# Designing a nanobody against an Rdx family protein

The target is an Rdx family protein from Natronosalvus.

Target sequence: MTSLEIEYCHPCGFLDRALDVQAAVMRSFGGELESATLTVGDHGVFVVCVDDAVVFDVSEESFDVDEIVRAVRAEL

Starting nanobody, numbered sequentially rather than by an antibody scheme: QVQLQESGGGLVQAGGSLRLSCAASGTIVSENINGWYRQAPGKEREFVATINYDDLTAYADSVKGRFTISRDNAKNTVYLQMNSLKPEDTAVYYCAVFEEGYYSYDYWGQGTQVTVSS

Here is the predicted structure of the unmutated complex.
């Protein structure tokens, strides 16, 4: 069973980014996921995970929704 | 084309102050989320501060009360005022612009060195 989680820094203003990623993933692969969760965080976090696998971290790479969607696909 | 030019880094004694500037072109800082991150040798890049388009700010716990992010919309420039500097603040400081929208991009400056001697 495969789950998507997005932890994002709400006080930083990253909510819209988190919503964009979740929408893109769910439109593409929603039937292959058990759940998708937005987790409110702080301290600059923006991390996208499929189960235990980190597929995007703002601390390591530049944001690109299409790249994130491809990385999610690779984990399904 | 978006360009970010950082300035204001240097060597300073502990307890001192520095102000970093990030002049932006090709994007409007007041319409985006602006941030400062830093990377010390042998460590991962870490969050320092953000200011969003509504002027709401967020800070890392380690800098709260000492650092202030601000911007001057007329100059299209973002600032980081760093007071009460500690040796632990030694790092390369990067400014960033996090654009809004579905096909948004992040832009990063080249970094400016801040060294705090004890």
């Amino acid at each position: 069973m495969t789950s998507l989680e997005i932890e994002y820094c709400h006080p930083c203003g990253f909510l819209d980014r988190a919503l964009d990623v979740q929408a893109a993933v769910m439109r593409s692969f929603g039937g292959e996921l058990e759940s998708a969760t937005l987790t409110v965080g702080d301290h600059g976090v923006f991390v996208v995970c499929v189960d235990d696998a980190v597929v995007f971290d703002v601390s390591e790479e530049s944001f690109d929704v299409d790249e994130i969607v491809r990385a999610v696909r690779a984990e399904l | 084309q978006v360009q970010l030019q950082e300035s204001g880094g240097g060597l300073v004694q502990a307890g001192g102050s520095l102000r970093l500037s990030c002049a932006a072109s090709g994007t409007i800082v007041s319409e985006n989320i602006n941030g400062w991150y830093r990377q010390a040798p042998g460590k991962e890049r870490e969050f320092v501060a953000t200011i969003n388009y509504d002027d709401l700010t967020a800070y890392a716990d380690s800098v709260k009360g000492r650092f202030t992010i601000s911007r001057d919309n007329a100059k299209n420039t973002v600032y980081l005022q760093m007071n009460s500097l500690k040796p632990e603040d030694t790092a390369v400081y990067y400014c960033a612009v996090f654009e809004e929208g579905y096909y948004s991009y992040d832009y990063w400056g080249q970094g400016t060195q801040v060294t705090v001697s004890s």

Every structure and every effect on binding here is a computational prediction, not a measurement.

## CDR3 and the target helix

Round 1 makes the binder replacements Y53M+Y102W. If they go ahead, the baseline, currently the starting design, is predicted to be roughly matched as a binder. Position 53 gives up a faint contact with target D16, position 102 shifts from target V65 to A23 and A24, and binder D61 loses its hydrogen bond to target H43. The exchange offers no clear advantage, so neither replacement is kept.

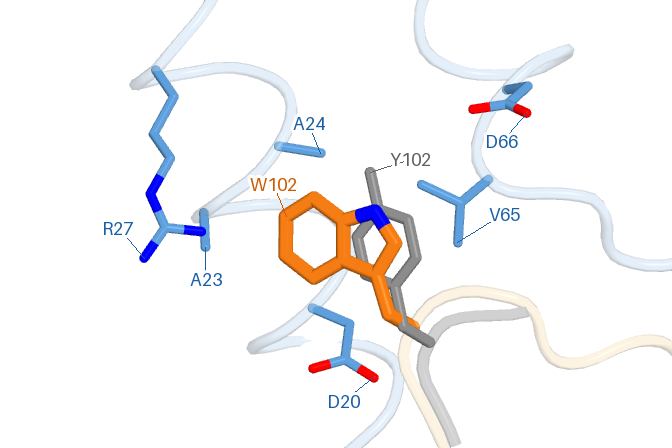
Y102W near target A23, A24 and V65, with the old side chain gray, the new one orange and target residues blue. The close-ups each come from a single predicted structure, whose polar contacts are dashed; the text follows the consensus of the predictions, so the two can differ.

Round 2 tries S104K, which seems to enhance predicted affinity. The serine only grazes target R17 and F63. Lysine lies against both, reaches target D16 and forms a salt bridge with target D20, while binder E100 gains a salt bridge to target R17. A long, positive side chain probably suits the acidic residues of this helix. S104K joins the baseline.

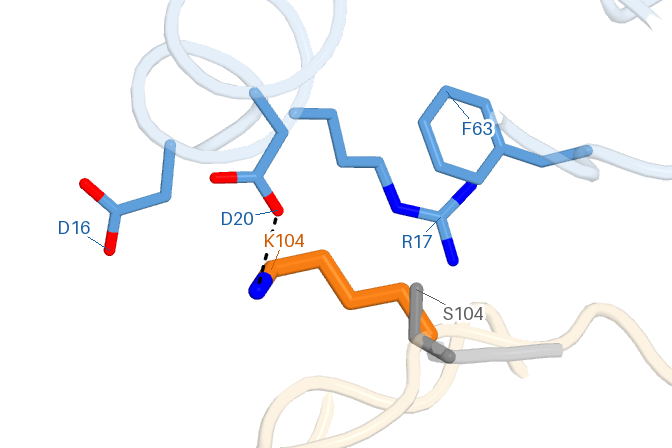
S104K beside target D16, R17, D20 and F63.

In round 3, the Y59R+D106A variant is predicted to lose affinity. Binder D106 forms a salt bridge with target R17, rests against target S62 and F63, and hydrogen-bonds to the latter's backbone. Alanine retains only a light touch on S62 and F63. That loss is the likelier cause, although position 59 also drops a marginal contact with target H43.

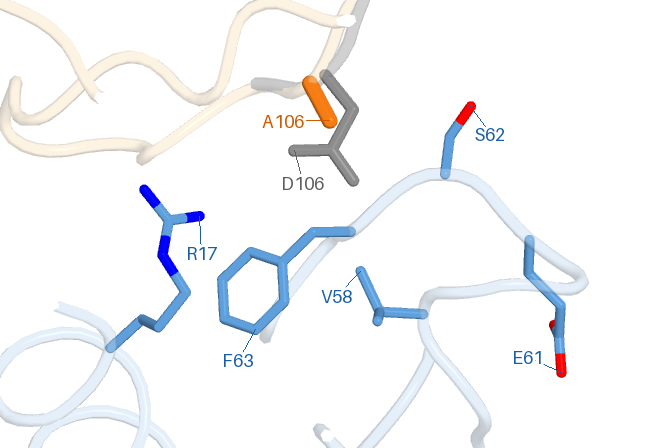
D106A beside target R17, S62 and F63.

## The target surface from C12 to D20

Round 4 tests T50F in CDR2. If it goes ahead, the baseline is expected to remain the better binder. Threonine contacts target C12, and phenylalanine extends that contact to target F14 and G44. The ring may be too bulky for the space: touching more of the target need not mean fitting it better.

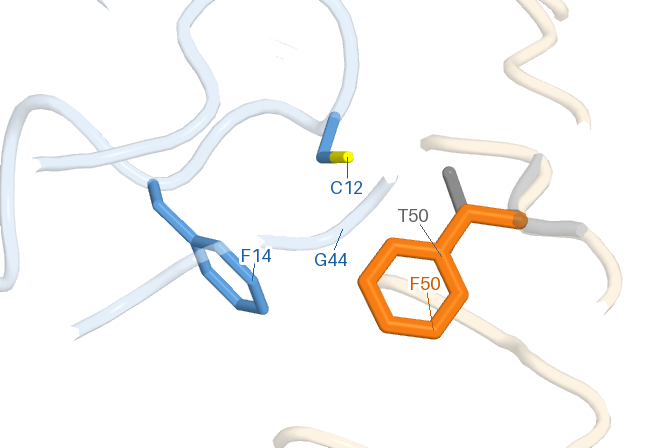
T50F beside target C12, F14 and G44.

Round 5 brings I33S+F98Y, which seems to diminish predicted affinity sharply. In the baseline, binder I33 covers target G13 and F14, and binder F98 meets target F14, R17 and V58. The variant cannot be placed reliably on the target. Both replacements add polarity around target F14, which may disrupt a hydrophobic patch.

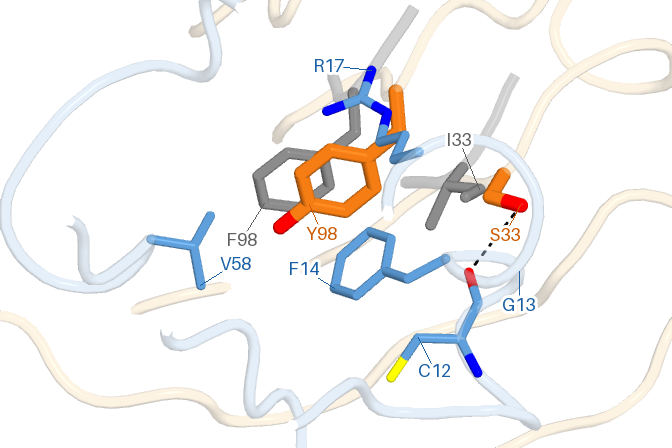
I33S+F98Y around target G13, F14, R17 and V58.

The Y105K+D106Y variant of round 6 suffers a large loss of computed affinity. Binder Y105 only brushes target R17 and F63, whereas binder D106 supplies a salt bridge and a hydrogen bond. Removing the acid and adding a positive charge near target R17 is plausibly unfavorable, but no dependable bound arrangement emerges to confirm this.

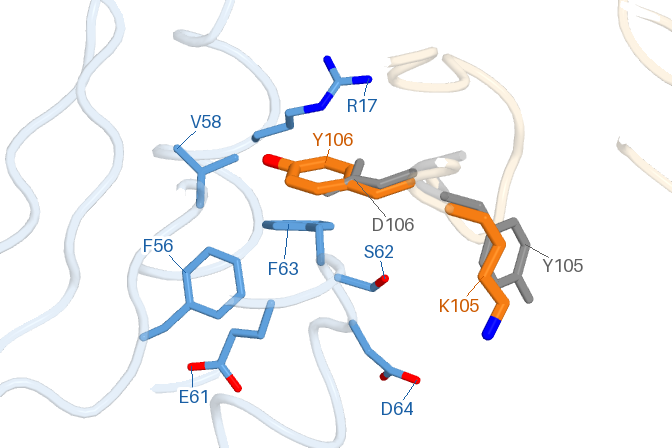
Y105K+D106Y near target R17, S62 and F63.

Round 7 combines F98L+K104G. If they go ahead, the baseline is predicted to be the stronger binder. Leucine keeps target F14 but loses target R17 and V58, and glycine gives up the salt bridge to target D20. The bridge from binder E100 to target R17 also disappears. Added contacts with target C12 and H43 apparently do not compensate, and either replacement could be responsible.

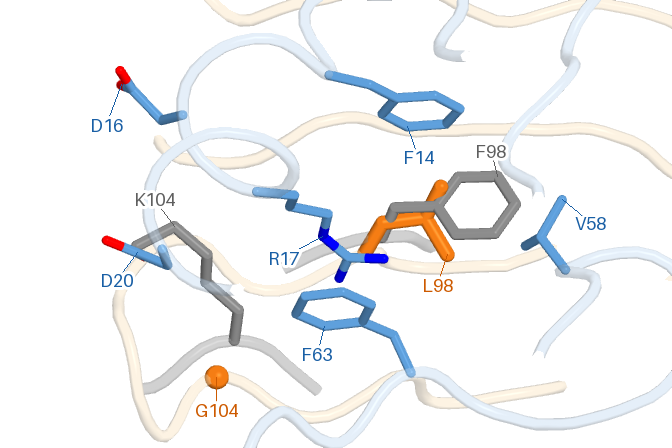
F98L+K104G near target F14, R17, D20 and V58.

In round 8, N52S+K104Q seems to diminish modelled affinity greatly. Glutamine hydrogen-bonds to target D20 and still meets target F63, but lacks lysine's charge and its contacts with target D16 and R17. Position 52 touches the target only lightly before and after. The lost charge probably matters, though the contacts do not explain why this pair fares worse than the one containing glycine.

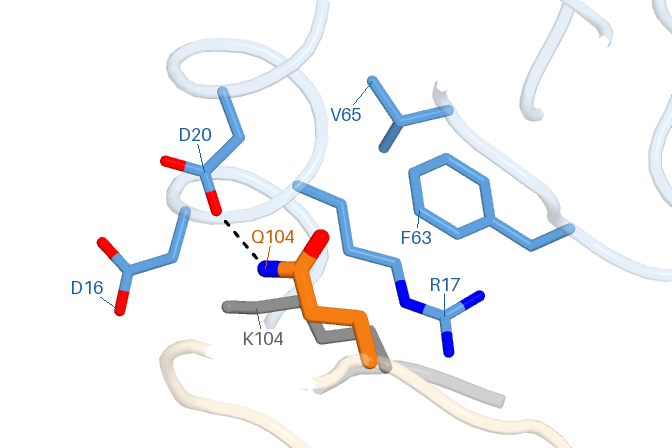
K104Q beside target D16, R17, D20 and F63.

Round 9's I33V variant is predicted to lose affinity. Valine preserves the CDR1 contacts with target G13 and F14 and even adds target C12, so no missing partner explains the result. Isoleucine's extra carbon may simply fill the space better.

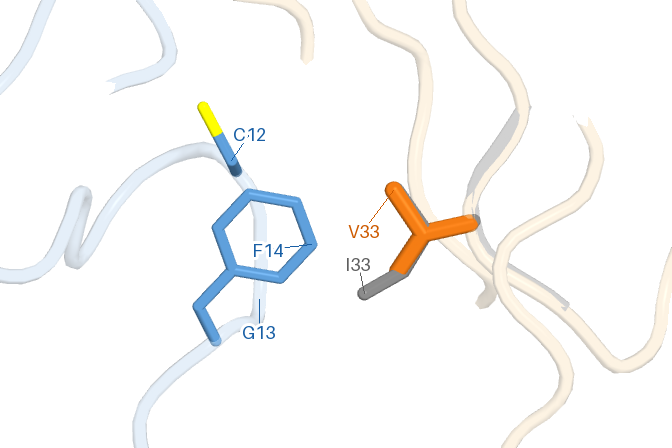
I33V beside target C12, G13 and F14.

## The target loop at H43 and the patch at F14

Round 10 tries A58D+Y59T. If they go ahead, the baseline is expected to be about matched. Aspartate keeps alanine's contact with target P11 and adds a hydrogen bond to target H43, as does the backbone of binder T59. Burying polar groups costs them their contact with water, which may offset the new bonds. The baseline stays unchanged.

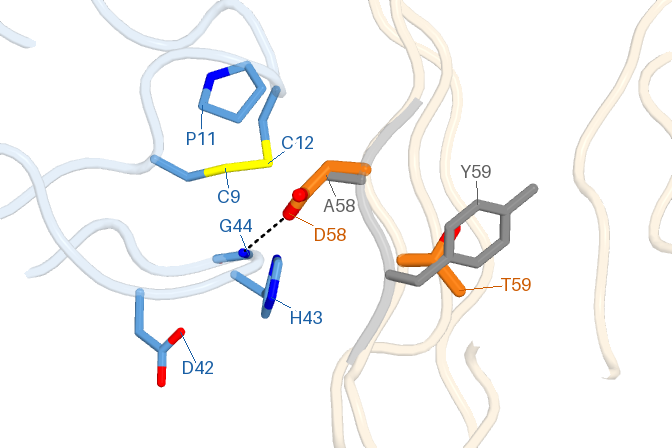
A58D+Y59T near target P11, D42 and H43.

Round 11 introduces L56H+F98T, which seems to reduce predicted affinity severely. Binder L56 merely skims target P11, while binder F98 lies against target F14, R17 and V58. The variant's placement is too uncertain to read contacts from, but trading that ring for a small polar side chain is the likelier cause.

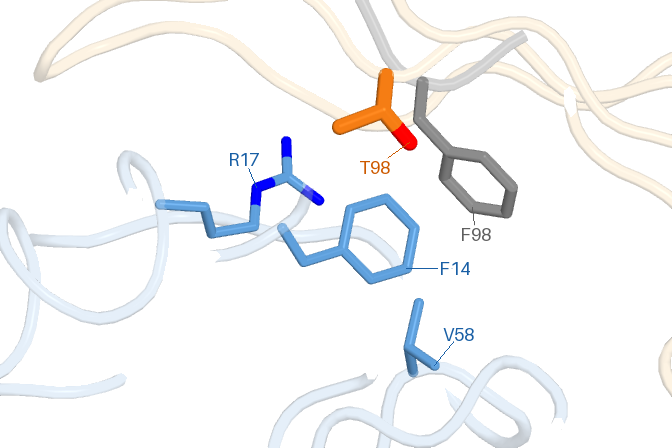
F98T beside target F14, R17 and V58.

In round 12, the T50I+A58D variant gains predicted affinity. Isoleucine keeps target C12 and reaches target F14, with less bulk than the phenylalanine tried earlier. Aspartate leaves target P11 and hydrogen-bonds to both the side chain and backbone of target H43. Binder Y37 and N52 also gain contacts with target S59 and C12, respectively. Neither replacement is tested alone, so the credit belongs to the pair, which joins S104K in the baseline.

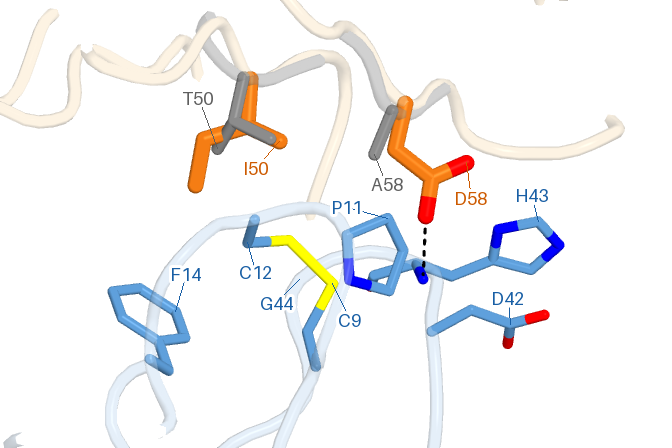
T50I+A58D near target P11, C12, F14 and H43.

Round 13 pairs I33V+Y59P. If they go ahead, the new baseline is predicted to remain the better binder. Valine again retains target G13 and F14. Proline, which has no amide hydrogen, loses the bond from position 59's backbone to target H43. Since I33V is already unfavorable alone, proline need not account for the whole decline.

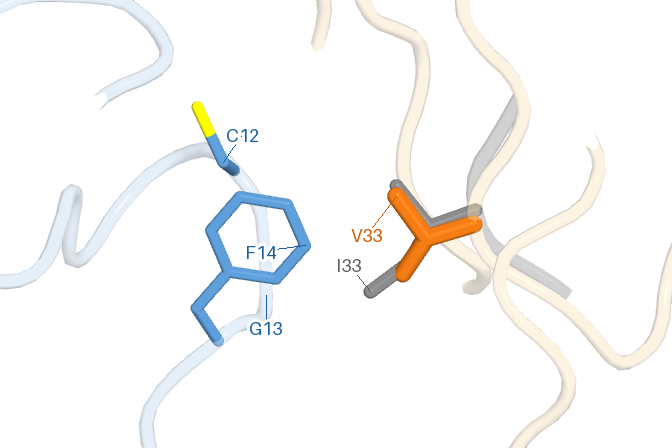
I33V with target C12, G13 and F14.

Round 14's F98L+E99D seems to diminish computed affinity. Leucine holds on to target F14 but not V58, while position 99 keeps its backbone hydrogen bond to target R17. Binder W108 gains a hydrogen bond to target S62, and binder Y37 leaves target S59. As in round 7, leucine may lack the reach of phenylalanine.

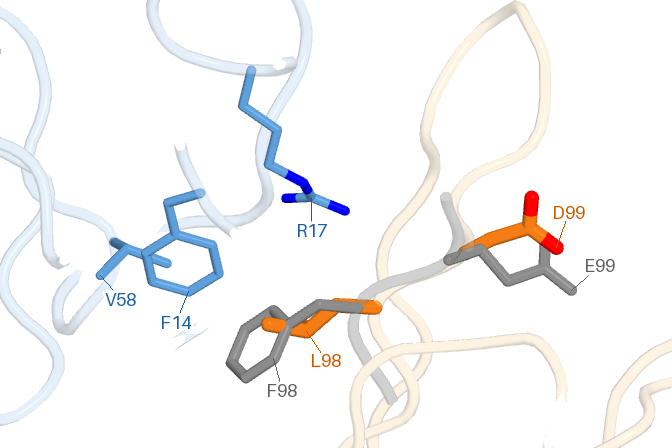
F98L+E99D near target F14, R17 and V58.

The D58K variant of round 15 is expected to lose affinity. Lysine rests against target P11 and C12 and forms a salt bridge with target D42, but abandons the hydrogen bonds to target H43. This single replacement suggests that those bonds are worth more than pairing with the neighboring acid.

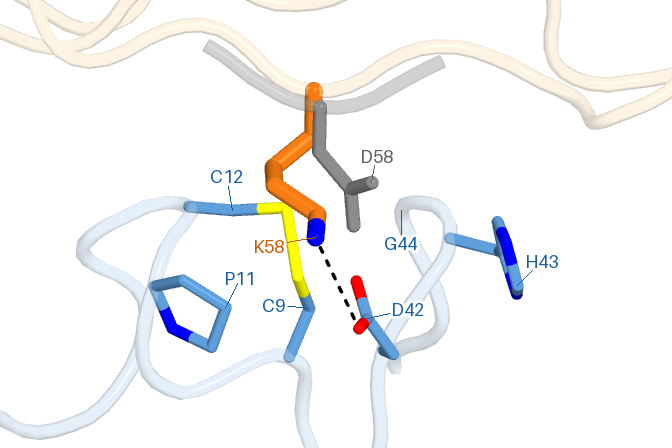
D58K beside target P11, C12, D42 and H43.

## CDR3 around target R17

Round 16 tests Y53Q+D106Y. If they go ahead, the baseline is predicted to be the better binder by far. Position 53 loses its contact with target G13. The new tyrosine hydrogen-bonds to the backbone of target V58, E61 and S62, but cannot replace the salt bridge to target R17. Charge pairing may matter more here than extra hydrogen bonds.

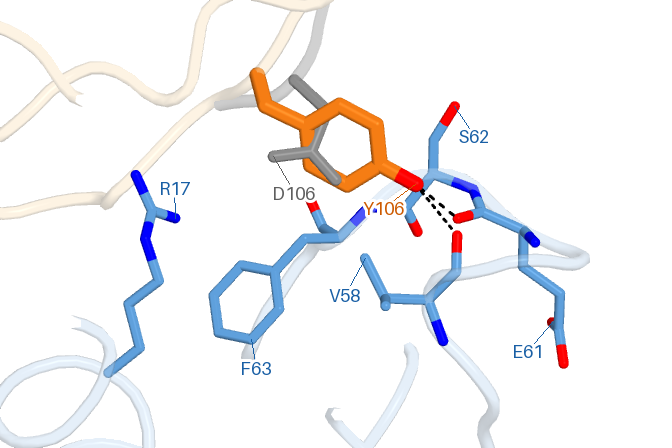
D106Y near target R17, V58, E61, S62 and F63.

In round 17, I33M+D106N seems to lower predicted affinity. Methionine keeps target G13 and F14. Asparagine, similar in size to aspartate but neutral, makes just a hydrogen bond to target R17 and loses target S62 and F63. This again suggests a need for the charge, though methionine may contribute.

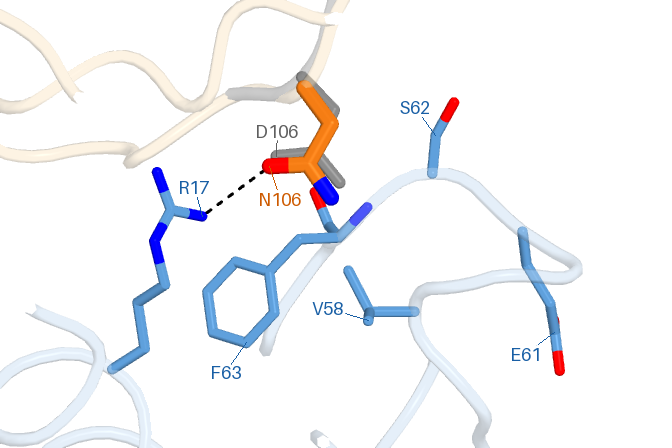
D106N beside target R17, S62 and F63.

Round 18's L56I+E100R variant is predicted to gain affinity. Isoleucine turns a glancing contact with target P11 into a firm one. Binder E100 has a salt bridge to target R17 but sits near the like charge of target D16, whereas arginine makes no lasting contact. Better packing, relief of repulsion or a new hydrogen bond from binder K104's backbone to target R17 could each help. Both replacements are kept.

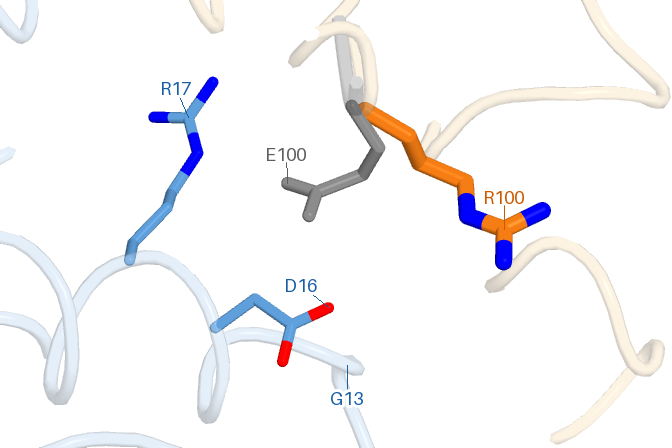
E100R near target G13, D16 and R17.

## The whole interface

The best design carries T50I+L56I+A58D+E100R+S104K. It is predicted to bind far better than the start, with moderate confidence in the modelled interface.

Final sequence: QVQLQESGGGLVQAGGSLRLSCAASGTIVSENINGWYRQAPGKEREFVAIINYDDITDYADSVKGRFTISRDNAKNTVYLQMNSLKPEDTAVYYCAVFERGYYKYDYWGQGTQVTVSS

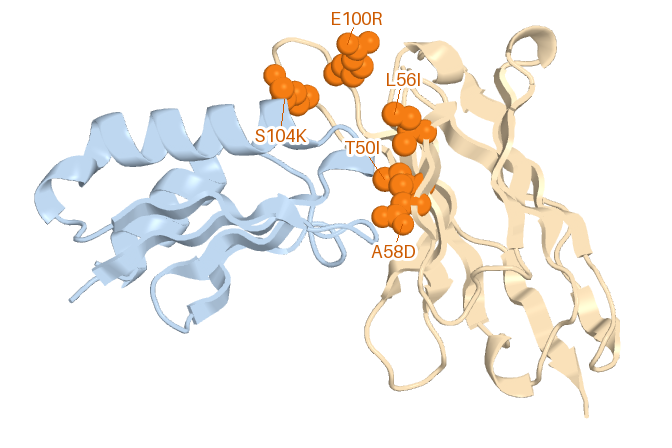
The final complex, with the target pale blue, the binder pale orange and side chains that differ from the start as orange spheres.

The predictions favor a binder with complementary charges in CDR3: lysine at 104 for target D20, and aspartate at 106 for target R17. Around target F14 they favor hydrophobic side chains of a particular size, with isoleucine at 33 and 50 and phenylalanine at 98. In CDR2, aspartate at 58 supplies hydrogen bonds to target H43. Isoleucine at 56, against target P11, is favored together with arginine in place of the acid at 100.

Single replacements argue against valine at 33, phenylalanine at 50 and lysine at 58. Paired replacements suggest, less directly, avoiding a smaller or more polar residue at 98 and any loss of charge at 104 or 106, even when new contacts appear in exchange.